Nanobody edits against a Pseudorhodoferax DUF3892 domain

The site on this DUF3892 domain-containing protein from Pseudorhodoferax mixes greasy side chains with acids, arginines and glycine-rich loops. A binder has to cover the nonpolar patches while compensating any polar group it shields from water. All structures here, and all verdicts on whether binding rises, falls or holds, are computed rather than measured.

Target: MAEYRVTALRYVNQELIAVLMGQAAGSGGDWTQEPQEARVPEVVARIEAGDTVRALLRDGSQVDVGPALKVVTDEQGHKTLALDNAPSDCLELSDLERF

Starting nanobody: EVQLVESGGGLVEAGGSLRLSCVASGLDFNFWYMAWFRQVPGQEREFVSHIGMTNGNTYYADSVKGRFTISRDNAKNAMYLQMNELKPDDTAVYYCAAWFVSSSGFESAENYDFWGQGTQVTVSS

Predicted structure:
């Protein structure tokens, strides 16, 4: 079972184009593959293949494993990403750090 | 509270070697990129070396490439800098630094979130 984690986002003209994504070794902080740039279609493919992709949430020095990402469709019919969390959580994917 | 503590500095003759250590508390190295910078009084901090989250992702300033080796031990929350063939121009206070993500680059000191207090390295001719 593969789990991936996203630490940061890259936008161009307000469109998400890439993330920093690594592969987790387990439930802790260890990596089997350290974060590297991955384009949105690659991340979509991982999720659609049944892998889990989660956000890493940073507050100062503290880093927590956050909600999973899900595939959504934008107004132009293109697949992109959003957090799979309750609306009451008040956390959006766009709140993550940029690279 | 985050603390990065450098050690291993000292006085050494040109051509000699030193090994610096940086031990962290209050942050988990598994989530942090690490680097060494150095500073001579009256000058800005100069990039020395960067290491990603594993030992396989390293980068060096041209002035130290081939002489210095950066490494990390995430189980001990420690980073190291092996400095060989030291030159008087290597004399400086050496700082370890940590950052989560950078939008511009690992060579720019302003992108780093946490810093150690520094350890003095003095290379005599």
């Amino acid at each position: 079972m593969a789990e991936y984690r996203v630490t940061a986002l890259r936008y161009v003209n307000q469109e998400l184009i890439a993330v920093l994504m690594g592969q987790a070794a387990g439930s802790g902080g260890d990596w089997t593959q350290e974060p590297q740039e991955a384009r949105v279609p690659e991340v979509v493919a991982r999720i659609e293949a049944g892998d889990t992709v989660r956000a890493l949430l940073r507050d100062g020095s503290q880093v927590d494993v956050g909600p999973a990402l899900k595939v959504v469709t934008d107004e132009q019919g293109h697949k992109t990403l959003a957090l799979d969390n309750a609306p009451s959580d008040c956390l959006e994917l766009s709140d993550l750090e940029r690279f | 509270e985050v603390q990065l503590v450098e050690s291993g500095g000292g006085l050494v003759e040109a051509g000699g070697s030193l090994r610096l250590s940086c031990v962290a508390s209050g942050l988990d190295f598994n989530f942090w990129y690490m680097a060494w910078f150095r500073q001579v009084p009256g000058q800005e901090r100069e990039f020395v070396s960067h290491i990603g989250m594993t030992n396989g992702n390293t980068y060096y300033a041209d002035s130290v490439k081939g002489r210095f080796t950066i490494s990390r031990d995430n189980a001990k929350n420690a980073m190291y800098l092996q400095m060989n063939e030291l030159k008087p121009d290597d004399t400086a206070v050496y700082y370890c630094a940590a950052w989560f993500v950078s939008s511009s680059g690992f060579e720019s000191a302003e992108n780093y979130d946490f810093w150690g207090q520094g350890t003095q390295v003095t290379v005599s001719s």

Numbering runs sequentially along each chain, not by an antibody scheme. Each mutant is built on, and compared with, the best design so far, called the template.

Mutant 1. D113S removes the CDR3 carboxylate that forms a salt bridge with target Arg58. The variant's predicted binding is on par with the template's. Ser113 finds no lasting partner, so the bridge seems to add little, perhaps because water solvates these charges about as well. The template keeps Asp113.

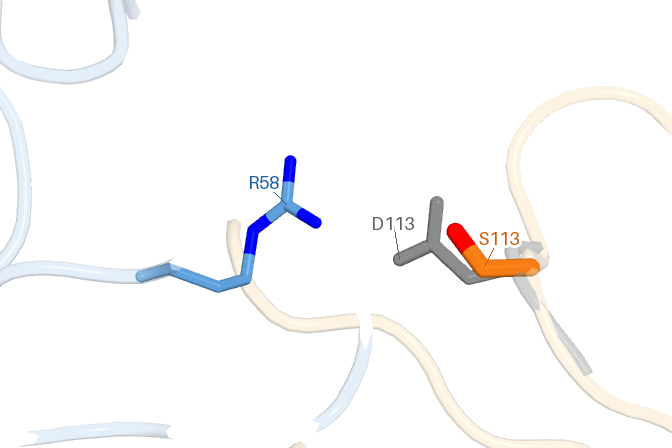
D113S beside target Arg58, with the old side chain gray, the new one orange and target residues blue. The close-ups each come from a single predicted structure, whose polar contacts are dashed; the description keeps to bonds found in a majority of the models.

Mutant 2. F100R replaces a CDR3 ring that lies against target Thr7, Arg58, Val63 and Glu97. With this edit, the binder is predicted to hold the target far less firmly. No reliable arrangement of the complex emerges. Plausibly a flexible cation beside Arg58 cannot replace the ring's packing, even with Glu97 nearby. Phe100 stays.

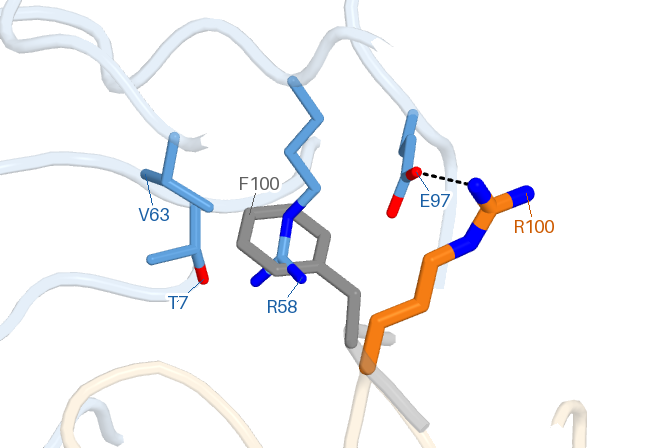
F100R with target Thr7, Arg58, Val63 and Glu97.

Mutant 3. G26Q adds a side chain to a CDR1 glycine whose backbone hydrogen-bonds to target Ser61. After the edit, the modelled binder holds on about as tightly as the template. Gln26 only grazes Ser61, suggesting that the original bond is dispensable. The edit is not kept.

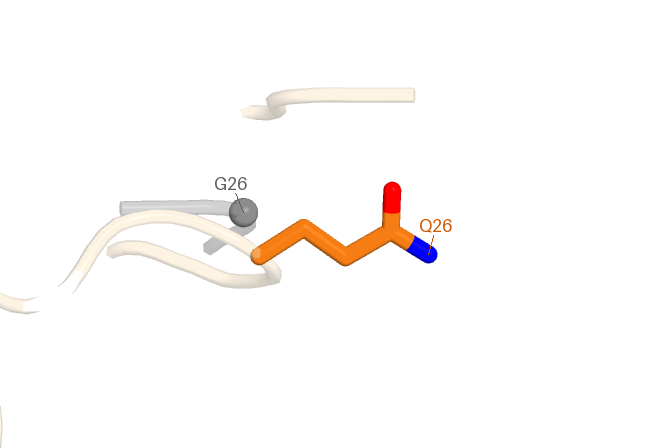
G26Q, with no target residue near enough to draw.

Mutant 4. F31V and Y33D change CDR1 together. Phe31 rests on target Gly29, Trp31, Leu56 and Val63, while Tyr33 just brushes target Pro35. Following these edits, predicted binding is reduced. The binder's placement becomes uncertain. A smaller residue on the nonpolar patch could be responsible, as could the new charge at 33. Both edits are dropped.

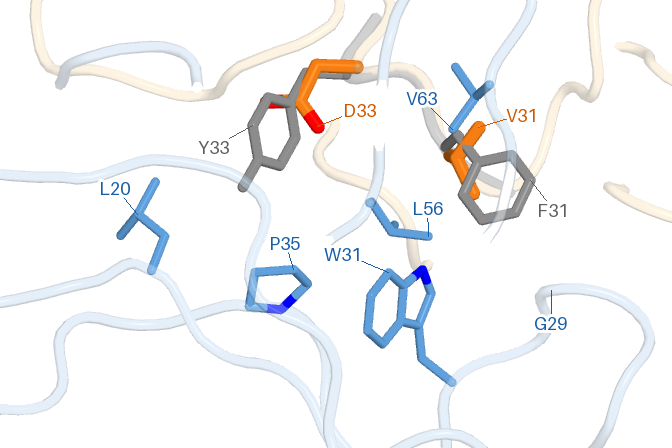
F31V and Y33D with target Leu20, Gly29, Trp31, Pro35, Leu56 and Val63.

Mutant 5. F31E puts an acid in place of the same Phe31 ring, and D113W exchanges the partner of target Arg58 for an indole. This variant's computed binding is much weaker than the template's. It has no trustworthy docked structure. Burying a carboxylate against target Trp31, Leu56 and Val63 should be costly, but the bulky Trp113 may also contribute. Neither is kept.

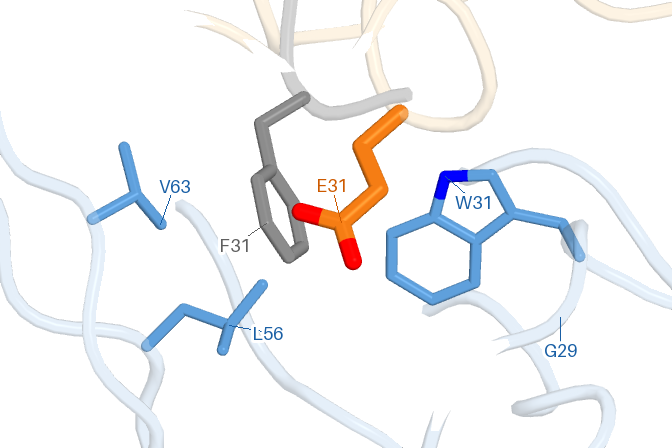
F31E with target Gly29, Trp31, Leu56 and Val63.

Mutant 6. F100Q substitutes a neutral amide for the ring touching target Thr7, Arg58, Val63 and Glu97. The binder is now expected to grip less firmly. Its position is again unresolved. Since glutamine is uncharged, loss of the ring looks like a problem in itself. The template is unchanged.

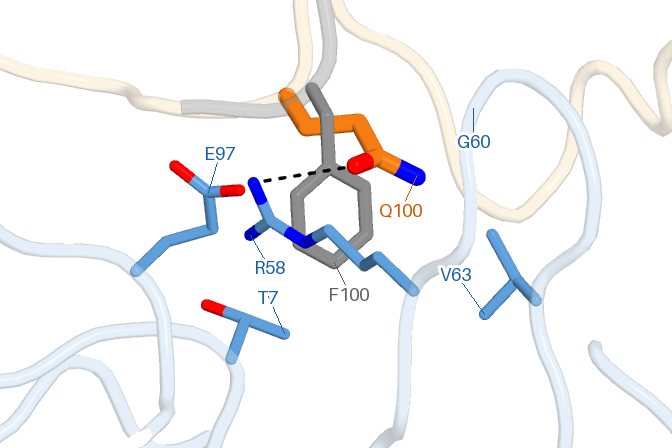
F100Q with target Thr7, Arg58, Gly60, Val63 and Glu97.

Mutant 7. G56T alters a CDR2 glycine that has no persistent contact with the target. After this edit, the binder is predicted to hold on more tightly than the template. Thr56 makes only glancing contact with target Glu34, too little to explain the gain. A branched residue may stiffen the loop that presents binder Thr54 and Asn57 to that acid. This mutant becomes the template.

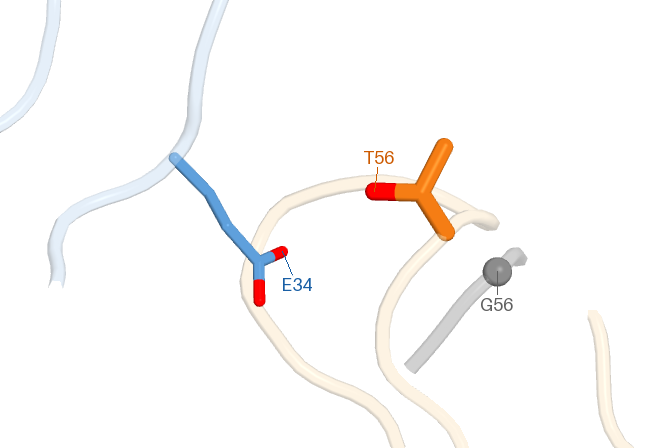
G56T beside target Glu34.

Mutant 8. F100V puts a small, branched hydrocarbon where Phe100 meets target Thr7, Arg58, Val63 and Glu97. Computed binding is reduced. Val100 reaches only Arg58, and neighbouring Val101 leaves target Ala8, although binder Asn30 gains a hydrogen bond to the backbone of target Gly29. Valine apparently cannot span the ring's surface, and the edit is discarded.

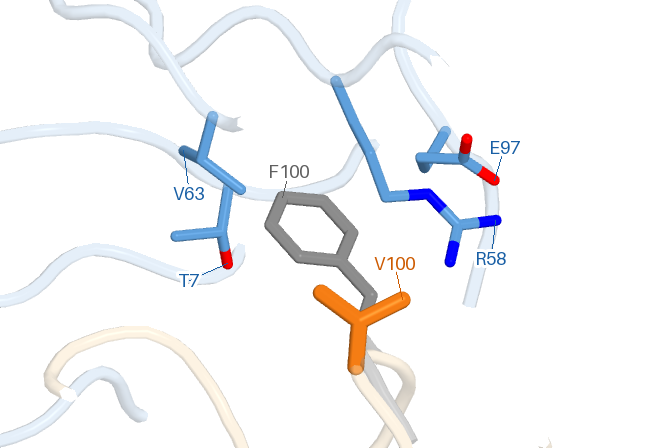
F100V with target Thr7, Arg58, Val63 and Glu97.

Mutant 9. W32F shrinks a CDR1 aromatic that sits against target Arg58, Ser61 and Val63. The variant's predicted binding is stronger than the template's. Phe32 keeps those partners, and the preceding stretch gains contacts. Binder Gly26 hydrogen-bonds through its backbone to target Gln62, Leu27 leans on target Ser61, and Asp28 pairs backbone to backbone with Ser61. The smaller ring probably lets CDR1 settle closer. W32F joins G56T in the template.

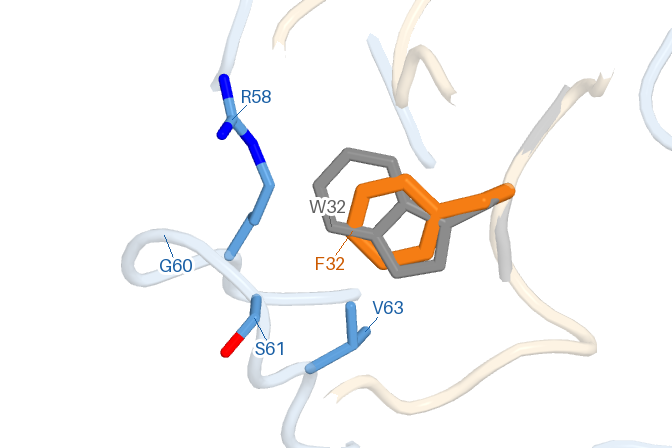
W32F with target Arg58, Gly60, Ser61 and Val63.

Mutant 10. D28S edits the CDR1 aspartate that hydrogen-bonds to the backbones of target Ser61 and Val63 and nestles against Gln62 and Val63. The modelled binder holds the target about as firmly as before. Ser28 preserves these interactions, so the charge appears unnecessary. Elsewhere, target Asp30 trades its hydrogen bond with binder Asn30 for one with Asn74, and target Gly29 loses packing. Asp28 is retained.

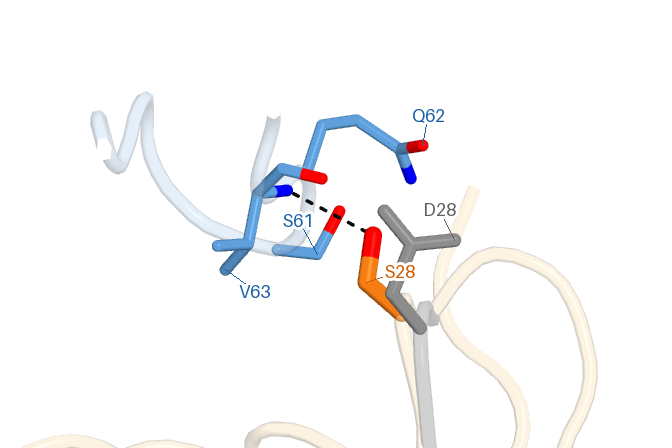
D28S with target Ser61, Gln62 and Val63.

Mutant 11. F100L offers a larger aliphatic group in place of the ring covering target Thr7, Arg58, Val63 and Glu97. The binder is expected to hold on far more loosely than the template. Leu100 touches only Arg58, and binder Leu27 and Asp28 lose their contacts with target Ser61. Hydrophobicity alone seems insufficient, and a flat aromatic face is the likely requirement. Phe100 remains.

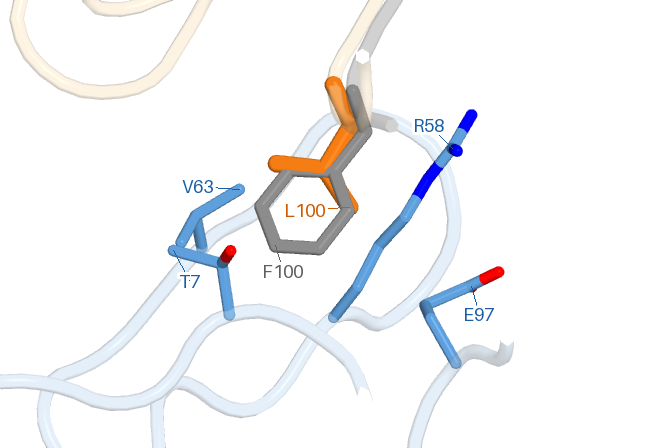
F100L with target Thr7, Arg58, Val63 and Glu97.

Mutant 12. F31Y adds a hydroxyl to the ring on target Gly29, Trp31, Leu56 and Val63, while S108R changes a CDR3 serine with no regular target partner. Following these edits, predicted binding is enhanced. Tyr31 keeps the packing and adds a hydrogen bond to target Arg5, whereas Arg108 makes no sustained contact. The new bond is a plausible cause, but an indirect effect of Arg108 cannot be excluded. Both enter the template.

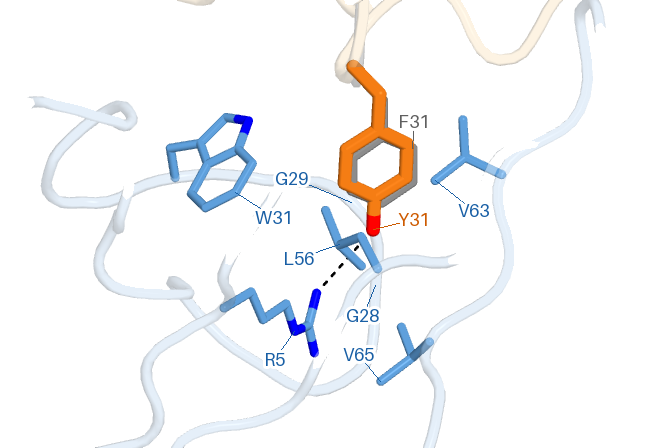
F31Y with target Arg5, Gly29, Trp31, Leu56 and Val63.

Mutant 13. D28T replaces the aspartate lying along target Ser61, Gln62 and Val63. T54S removes a methyl from the CDR2 threonine that touches target Trp31 and Glu34 and hydrogen-bonds to Glu34 by backbone and side chain. This variant's computed binding is weaker than the template's. The hydrogen bonds survive, but Thr28 leaves Gln62 and Ser54 loses its packing. Either loss could matter, and the pair is dropped.

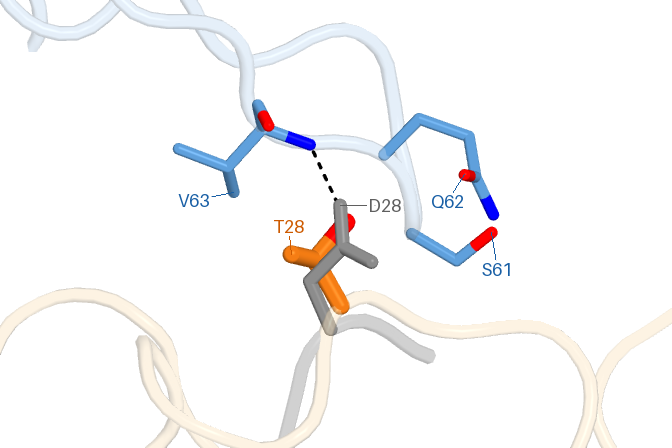
D28T with target Ser61, Gln62 and Val63.

Mutant 14. D28T alone changes the same residue along target Ser61, Gln62 and Val63. The binder is predicted to hold the target about as firmly as the template does. Thr28 keeps the hydrogen bonds, while some packing on target Gln62, Gly29 and Thr7 fades. This points to T54S, alone or in combination, as the source of the previous drop. The template stands.

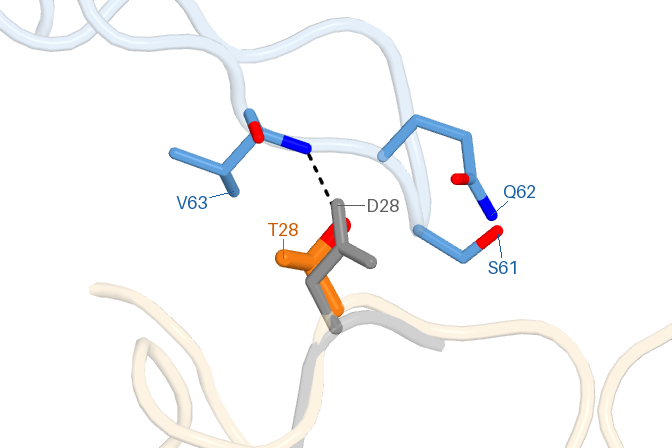
The single edit D28T with target Ser61, Gln62 and Val63.

Mutant 15. Y33W enlarges a CDR1 residue that lightly touches target Leu20, Glu34 and Pro35. The modelled binder holds on much more loosely than the template. Trp33 has no stable target contact, and such faint losses do not explain the drop. The indole may disturb the binder's own loop packing. Tyr33 stays.

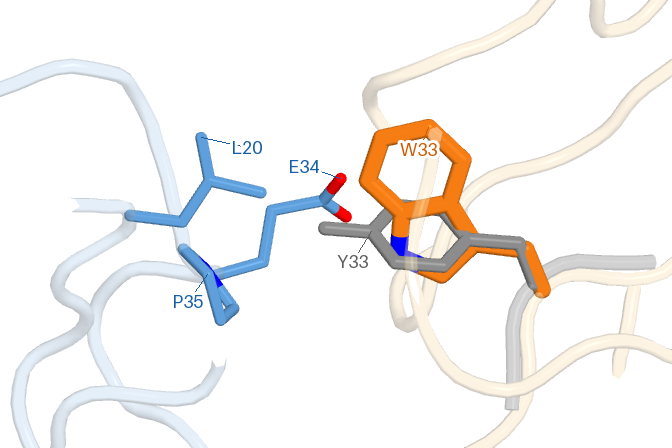
Y33W with target Leu20, Glu34 and Pro35.

Mutant 16. T54I removes the hydroxyl from the threonine that rests on target Trp31 and Glu34 and hydrogen-bonds to the latter. Predicted binding is reduced. Ile54 keeps its backbone bond and packing with Glu34 but loses the side-chain bond and Trp31, and some CDR1 contacts lapse. Together with the serine result, this suggests that both hydroxyl and methyl are useful. The edit is not kept.

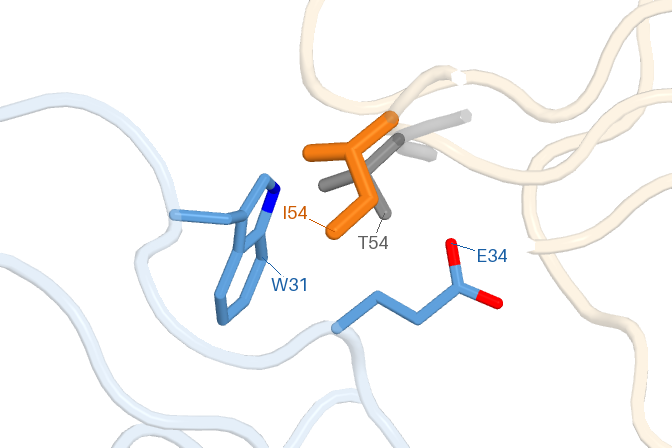
T54I with target Trp31 and Glu34.

The best design is mutant 12, carrying F31Y, W32F, G56T and S108R. Its predicted binding is far better than that of the starting nanobody, though the modelled interface is only moderately certain.

Final nanobody: EVQLVESGGGLVEAGGSLRLSCVASGLDFNYFYMAWFRQVPGQEREFVSHIGMTNTNTYYADSVKGRFTISRDNAKNAMYLQMNELKPDDTAVYYCAAWFVSSSGFERAENYDFWGQGTQVTVSS

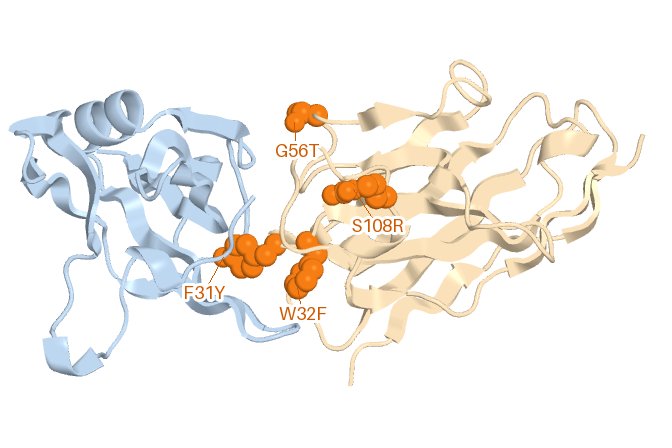
The final complex, with the target pale blue, the binder pale orange and side chains that differ from the start as orange spheres.

The predictions favor an interface carried by aromatic rings. Binder position 100 wants phenylalanine across target Thr7, Arg58, Val63 and Glu97. Position 31 suits a ring over target Trp31, Leu56 and Val63, with tyrosine also reaching Arg5, although it was never edited alone. At 32, phenylalanine is preferred to tryptophan, apparently letting CDR1 lie along target Ser61 to Val63.

Target Glu34 is the polar focus, hydrogen-bonded in the final model by binder Thr54, Thr56 and Asn57. Threonine is favored at both 54 and 56. Position 28 accepts aspartate, serine or threonine, and Gln26 and Ser113 are tolerated. The predictions argue against arginine, glutamine, valine or leucine at 100, tryptophan at 33, isoleucine and probably serine at 54 and, less certainly, losing the ring at 31.